# Editing a nanobody against a Virgibacillus SCP2 domain-containing protein

The target, an SCP2 domain-containing protein from Virgibacillus: MLEAGRILQQMNEAINEKSSIIKDMDAVYQFNFKNSDSATYQLVIREENSFVIEGIAEKADCTLHMKTEHFTYLATGKLSGTKAFLSGKLKVEGDMRLAIRLQDLISLYNKQ

The starting binder, a nanobody numbered sequentially along its chain: QVQLQESGGGLVQAGGSLRLSCAAAGRIFSIAYMGWFRQAPGKEREFVGTMRWRDDEQYYADSVKGRFIISRDNAKNTVYLQMNSLKPEDTAVYYCAAIVPRRSTTLFTDYWGQGTQVTVSS

The predicted pose of the binder on its target:
Amino acid sequence: MLEAGRILQQMNEAINEKSSIIKDMDAVYQFNFKNSDSATYQLVIREENSFVIEGIAEKADCTLHMKTEHFTYLATGKLSGTKAFLSGKLKVEGDMRLAIRLQDLISLYNKQ
Amino acid sequence: QVQLQESGGGLVQAGGSLRLSCAAAGRIFSIAYMGWFRQAPGKEREFVGTMRWRDDEQYYADSVKGRFIISRDNAKNTVYLQMNSLKPEDTAVYYCAAIVPRRSTTLFTDYWGQGTQVTVSS
């Protein structure tokens, strides 16, 4: 599992400990990490529950493309989502409102 | 550990139909999703569709919705892909995949079959 995948699983653990943050949320995020190894993850959110898939199980509502190193910086607060998007370090396909909402989920991980 | 075996690929005329099968063996009691992907020459592997094992809810790529149907046979632990109204752009190697829990109910991982060739001639 990539370092970005480990961070994503840790985010998911934090989300499940405080599942009220995903109340009334129904979304499939897909993370396409650009590196020498093809790495795709999904974060599936339904009914105040979330889980991580190494691979693809569902049609994504919001797909994020970025290098694993940039996701690591994003997750640790060293790179803002806005800066990543504007600089081309983050490409988003699908529902942009879900991409913005992802910042709330990332901040939950950062505050641990 | 899950082993997947695809079958049913072949050559078919445009507008025709073909049914693929994927039999699962091994630790099959833990499967969360089973589904289909495809890879055309020179292209990235793309999602076709999956079925959630618990309740048979299905998810499809837009390019195949309405033409392809996933079904299963619980007794045989087999998932099917019924492909109708086939087009030359459906030509690809089709892969069966299973998504299973890795260490908990919050982390899942995939297993893949070897693939079966589908060729649609015009």

All structures and effects described here are unverified predictions from a structural model, not measurements.

## Serine in place of Ile99, leucine in place of Phe108

In the binder's CDR3, Ile99 rests against the target's Ile53. Phe108 touches the target's Phe51 and Ile53, and its backbone hydrogen-bonds to Val52 and Glu54. Together, the edits are predicted to strongly disfavor binding, and the starting sequence remains the working design. No reliable pose emerges, perhaps because both smaller side chains cover this hydrophobic strand less well.

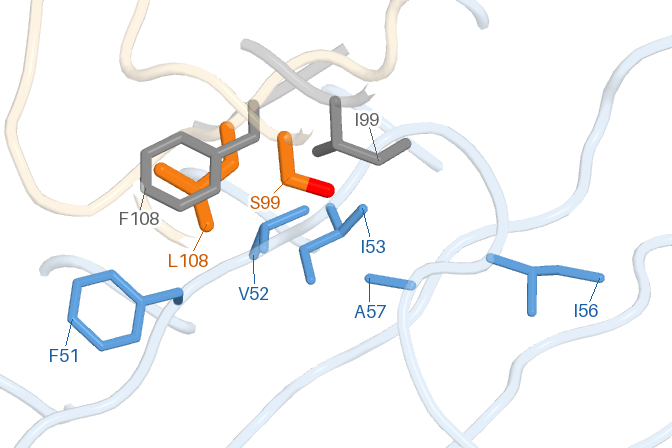
Ser99 and Leu108 near the target's Phe51, Val52 and Ile53, with old side chains gray, new ones orange and target residues blue. Here and below, any dashes link polar atoms that lie close in one sampled model; the text goes by what most predictions agree on, which may be fewer bonds.

## Lysine in place of Thr106, methionine in place of Leu107

The binder's Thr106 hydrogen-bonds to the target's Gln9, Asn12 and Val52, while Leu107 touches Met1, Gln9 and Val52. In this model, the pair appears to leave binding little better or worse, and is not kept. Neither new residue holds a steady contact, although the binder's Glu44 now meets the target's Leu2. The contacts do not explain why so little changes.

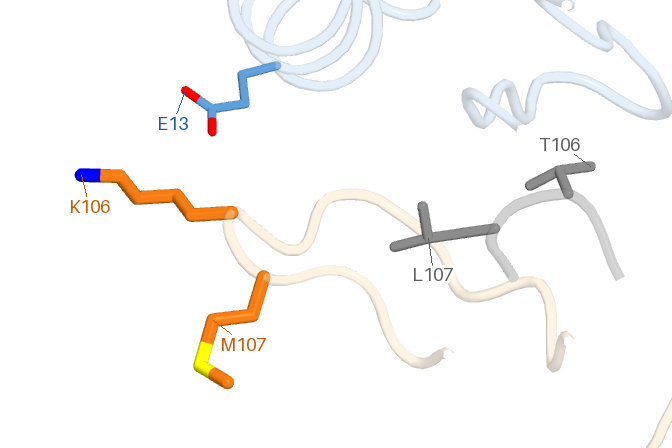
Lys106 and Met107 with the target's Glu13, the old binder overlaid on the new pose.

## Threonine in place of Ile28, serine in place of Leu107

The binder's Ile28, in CDR1, has no lasting contact; Leu107 lies against the target's Met1, Gln9 and Val52. The edits strengthen predicted binding, and this variant becomes the working design. Thr28 makes no steady contact either, Ser107 only grazes the target's Val52, and Ile99 loses its contact with the target's Ile53. These changes offer no clear reason for the gain.

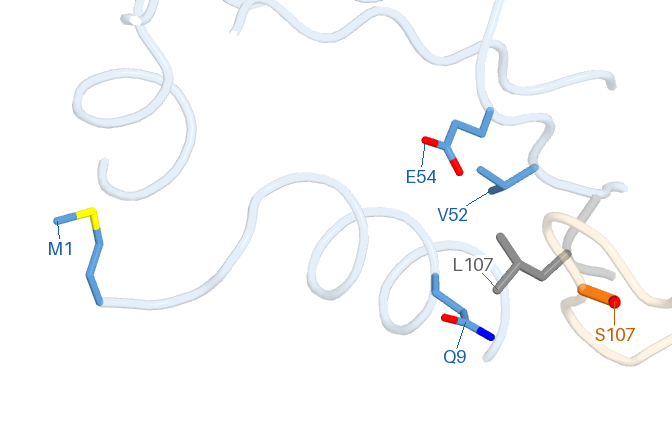
Serine in place of Leu107, beside the target's Met1, Gln9, Val52 and Glu54.

## Aspartate in place of Thr50, tryptophan in place of Tyr59

In the binder's CDR2, Thr50 hydrogen-bonds to the backbone of the target's Ile56 and touches Ala57, while Tyr59 lines the target loop from Ile56 to Lys59. Bearing these substitutions, the binder is expected to bind much less strongly, so both are dropped. The model finds no dependable pose. Aspartate may be repelled by the target's Glu58, or tryptophan may fit the loop poorly.

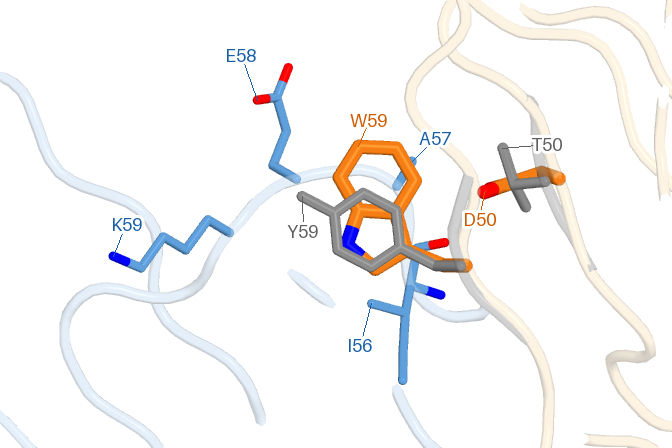
Asp50 and Trp59 overlaid on the earlier pose, beside the target's Ile56 to Lys59.

## Histidine in place of Phe108, tryptophan in place of Asp110

The binder's Phe108 now touches the target's Gly5, Gln9, Tyr41 and Val52; Asp110 has no steady partner. These CDR3 edits favor binding in the model, and both enter the working design. The pose shifts: His108 meets the target's Phe51 and pairs with the backbone of Val52 and Glu54, while Trp110 covers Ala57. The binder's Arg54 gains a salt bridge to the target's Glu47. Strand pairing and one less negative charge near an acidic surface could both help.

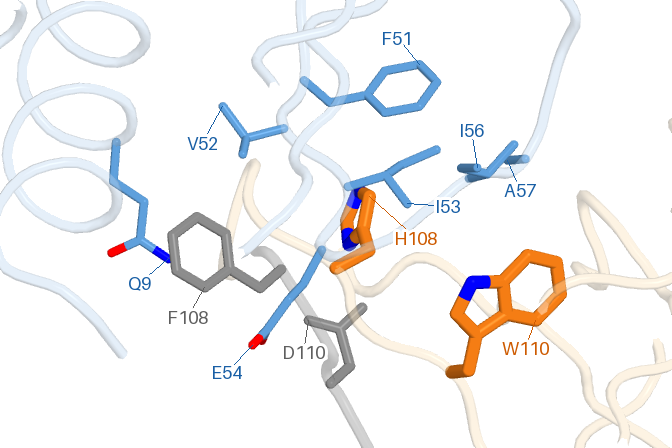
His108 and Trp110 with the target's Phe51 to Glu54, Ile56 and Ala57.

## Tryptophan in place of Tyr33, asparagine in place of Tyr59

The binder's Tyr33, in CDR1, contacts the target's Ile53 and Ala57 and hydrogen-bonds to Glu58. Tyr59 touches the target's Ile56, Glu58 and Lys59. The variant appears far worse at binding in this model and is set aside. It has no convincing pose, plausibly because tryptophan lacks the hydroxyl and asparagine offers the loop less surface.

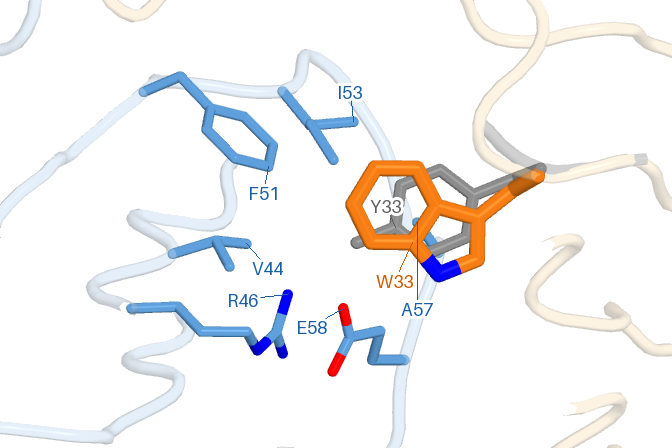
Trp33 overlaid on the earlier pose, near the target's Ile53, Ala57 and Glu58.

## Glycine in place of Arg52, threonine in place of Ile99

The binder's Arg52 forms a salt bridge with the target's Glu58 but lies near the like-charged Arg46. Ile99 again touches the target's Ile53. The edits greatly weaken predicted binding and are discarded. No pose is well defined. Glycine removes a side chain altogether and threonine puts polarity against a hydrophobic partner; either could be responsible.

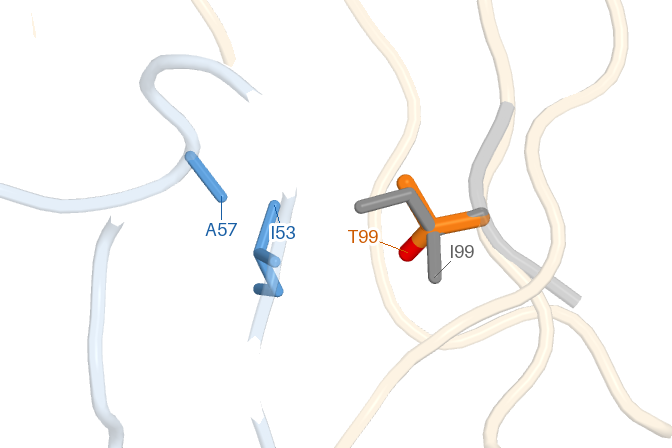
Thr99 overlaid on the earlier pose, with the target's Ile53 and Ala57.

## Serine in place of Arg54, glycine in place of Thr106

The binder's Arg54 pairs with the target's Glu47, also near Arg46. Thr106 hydrogen-bonds to the target's Asn12 and Val52 and touches Phe51. With these substitutions, the binder is predicted to bind far less strongly, and the working design stands. Gly106 keeps only the backbone bonds, and Ser54 makes no steady contact. Since position 106 earlier tolerated lysine, the lost salt bridge is a reasonable suspect, though glycine may also loosen the loop.

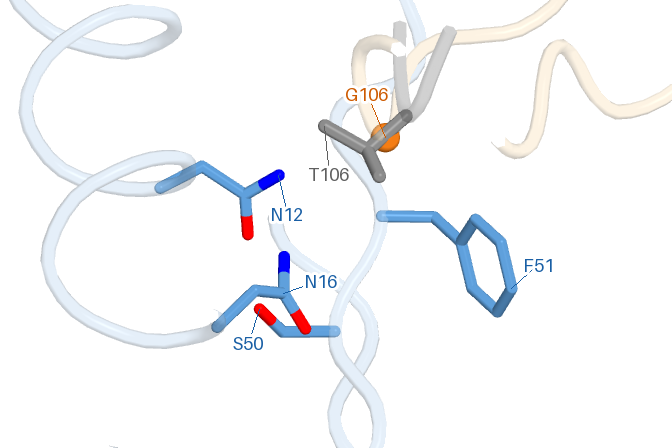
Glycine in place of Thr106, near the target's Asn12, Asn16 and Phe51.

## Phenylalanine in place of Tyr33, valine in place of Ile99

Both original binder residues touch the target's Ile53, and Tyr33 also hydrogen-bonds to Glu58. The edits heavily disfavor computed binding and are not retained. The model cannot place the variant with confidence. Only a hydroxyl and a methylene are removed, which suggests that this patch demands a close fit.

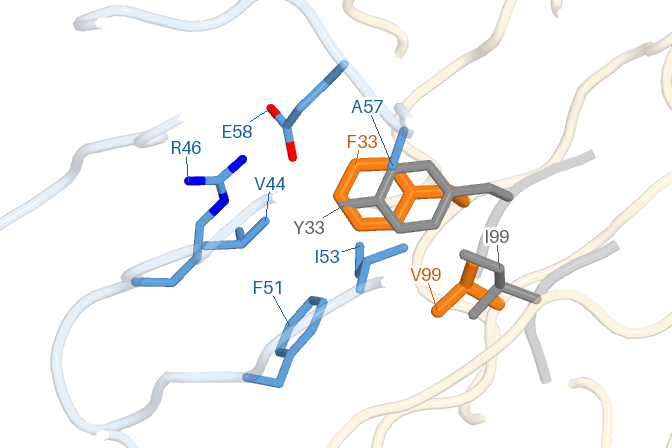
Phe33 and Val99 near the target's Ile53, Ala57 and Glu58.

## Leucine in place of Arg54, glutamate in place of Ser107

The binder's Arg54 bridges to the target's Glu47, and Ser107 now hydrogen-bonds to the target's Gln9. In this model, the pair leaves the binder much worse at binding, so neither edit is adopted. Leu54 finds no lasting partner, Glu107 merely brushes the target's Gln9, and His108 loses its backbone bond to the target's Glu54. Losing a salt bridge while adding acid to an acidic interface probably hurts.

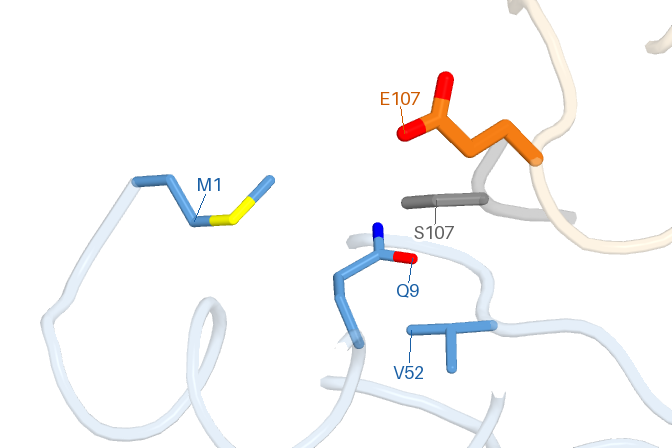
Glutamate in place of Ser107, with the target's Met1, Gln9 and Val52.

## Arginine in place of Pro101, leucine in place of Ser107

The binder's Pro101 has no steady contact, while Ser107 engages the target's Gln9. The edits greatly strengthen predicted binding and join the working design. Leu107 nestles among the target's Gln9, Tyr41, Val52 and Glu54. Contacts move from the binder's Thr106 to Ser104, which bonds to the target's Asn12 and Asn49, and to Thr105, which touches Glu13.

Arg101 has no steady partner, but removing proline may let the loop rearrange. Leucine was given up earlier without penalty, so its value probably depends on the surrounding loop.

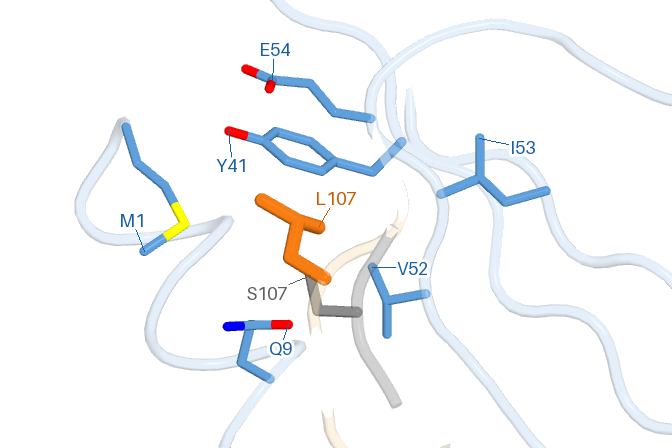
Leucine in place of Ser107, among the target's Gln9, Tyr41, Val52 and Glu54.

## Tryptophan in place of Tyr59, tyrosine in place of Leu107

The binder's Tyr59 touches the target's Ile56, Glu58 and Lys59; Leu107 sits by Tyr41 and Val52. Bearing both substitutions, the binder is modelled to bind much more weakly, and the variant is dropped. Trp59 loses the target's Ile56. Tyr107 hydrogen-bonds to the target's Glu54 but leaves Tyr41, and Ser104 and Thr105 lose contacts. The larger rings may not fit these sites.

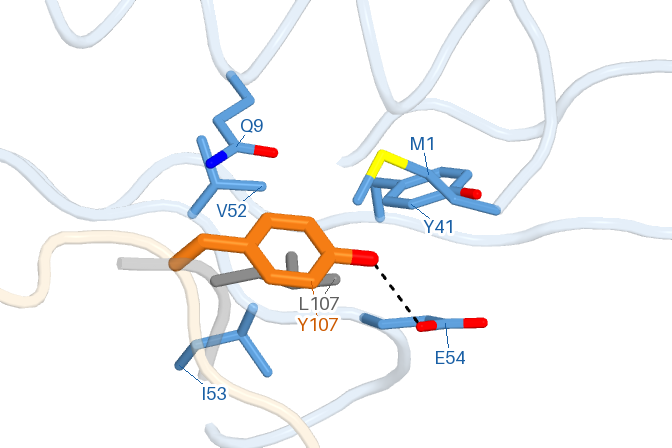
Tyrosine in place of Leu107, near the target's Met1, Gln9, Val52 and Glu54.

## Isoleucine in place of Arg52, threonine in place of Ser104

The binder's Arg52 lies between the target's Glu58 and Arg46, and Ser104 bonds to the target's Asn12 and Asn49. The edits have a roughly neutral influence on predicted binding and are not carried forward. Ile52 still touches the target's Glu58, while Thr104 bonds to Asn12 and Asn16. Relief from repulsion may offset the lost salt bridge at position 52.

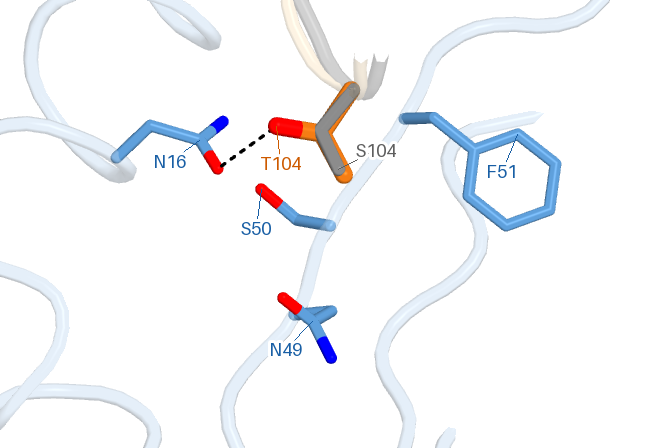
Threonine in place of Ser104, beside the target's Asn16 and Asn49.

## Leucine in place of Tyr59, arginine in place of Leu107

The binder's Tyr59 spans the target's Ile56, Glu58 and Lys59, and Leu107 contacts Gln9, Tyr41, Val52 and Glu54. In the model, this variant appears far poorer at binding and is rejected. Leu59 misses the target's Ile56, and Arg107 touches only Met1 and Gln9. The binder's Arg54 salt bridge and Ser104 bonds also disappear. A long, charged side chain probably suits the partly hydrophobic site at 107 poorly.

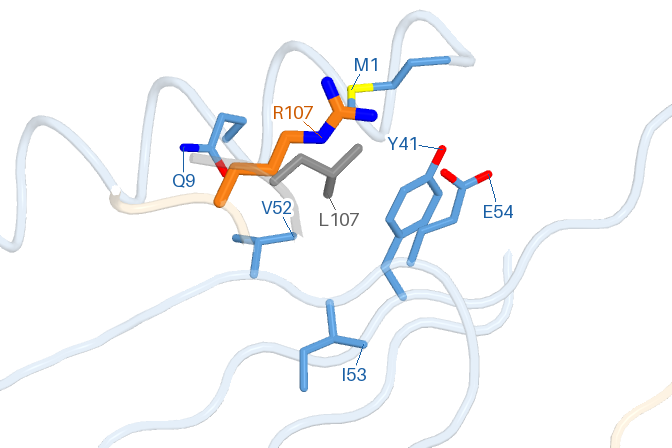
Arginine in place of Leu107, with the target's Met1, Gln9, Tyr41 and Val52.

## Valine in place of Tyr33, threonine in place of Ser104

The binder's Tyr33 contacts the target's Ile53, Ala57 and Glu58, while Ser104 bonds to Asn12 and Asn49. The edits sharply weaken computed binding, leaving the working design as it is. Val33 scarcely reaches the target's Ala57 and Glu58, and Thr104 has no stable contact. Because Thr104 was tolerated alongside Ile52, the shortened side chain at 33 is the likelier cause.

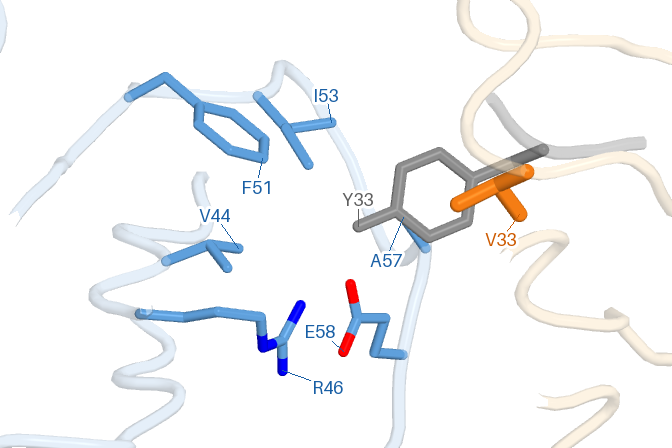
Valine in place of Tyr33, near the target's Ile53, Ala57 and Glu58.

## Proline in place of both Tyr33 and Leu107

The binder's Tyr33 bonds to the target's Glu58, and Leu107 lies against the target's Tyr41 and Val52. With two prolines, the binder is expected to bind far less strongly, and neither is kept. No credible pose is found. Proline shortens both side chains and may distort the backbone beside the strand-pairing His108.

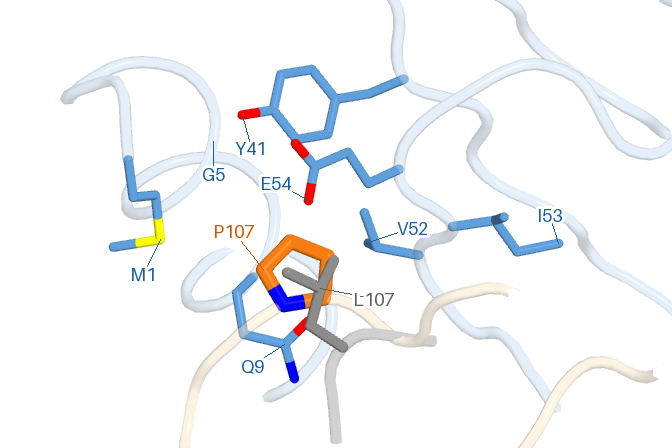
Proline in place of Leu107, with the target's Gln9, Tyr41 and Val52.

## Lysine in place of both Tyr33 and Arg54

The binder's Tyr33 covers the target's Ile53 and bonds to Glu58; Arg54 pairs with the target's Glu47. These edits strongly disfavor binding in the model and are discarded. The pose is uncertain, even though lysines could pair with both glutamates. Charge alone apparently cannot replace the ring's packing, the arginine's geometry, or both.

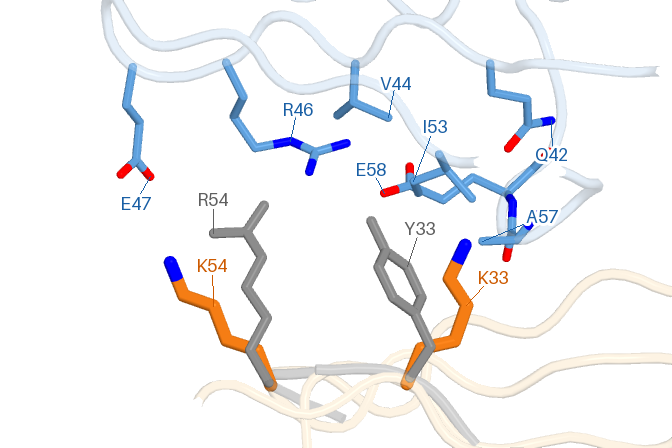
Lys33 and Lys54 overlaid on the earlier pose, near the target's Arg46, Glu47, Ile53 and Glu58.

## What this target wants from a binder

The best design carries Thr28, Arg101, His108 and Trp110, with Leu107 restored. It is predicted to bind far better than the start, through a confidently modelled interface.

Its sequence: QVQLQESGGGLVQAGGSLRLSCAAAGRTFSIAYMGWFRQAPGKEREFVGTMRWRDDEQYYADSVKGRFIISRDNAKNTVYLQMNSLKPEDTAVYYCAAIVRRRSTTLHTWYWGQGTQVTVSS

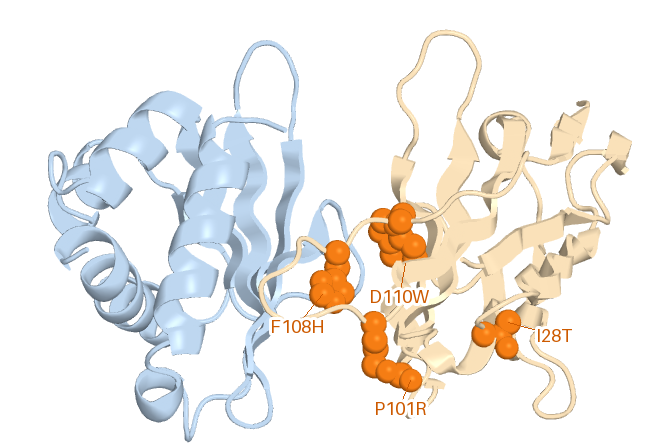
The final complex, with the target pale blue, the binder pale orange and side chains that differ from the start as orange spheres.

Because edits came in pairs, single-position preferences are inferences. The predictions favor a CDR3 that pairs with the target's strand at Val52 and Glu54 through the backbone of His108. Beside it, they favor leucine at binder position 107 against the target's Tyr41 and Val52, tryptophan at 110 over Ala57, and a small hydroxyl side chain at 104 near Asn12.

Elsewhere on the binder, they favor Tyr33 and Ile99 against the target's Ile53, with the tyrosine also bonding to Glu58. Phe47, Thr50 and Tyr59 hold the target loop from Ile56 to Lys59, and Arg54 pairs with the target's Glu47. Binder position 52 seems more forgiving, accepting isoleucine as well as arginine.

The predictions argue against replacing the binder's Tyr33, Arg54, Tyr59 or Ile99, even conservatively, against aspartate at 50, and against charged, aromatic or proline residues at 107.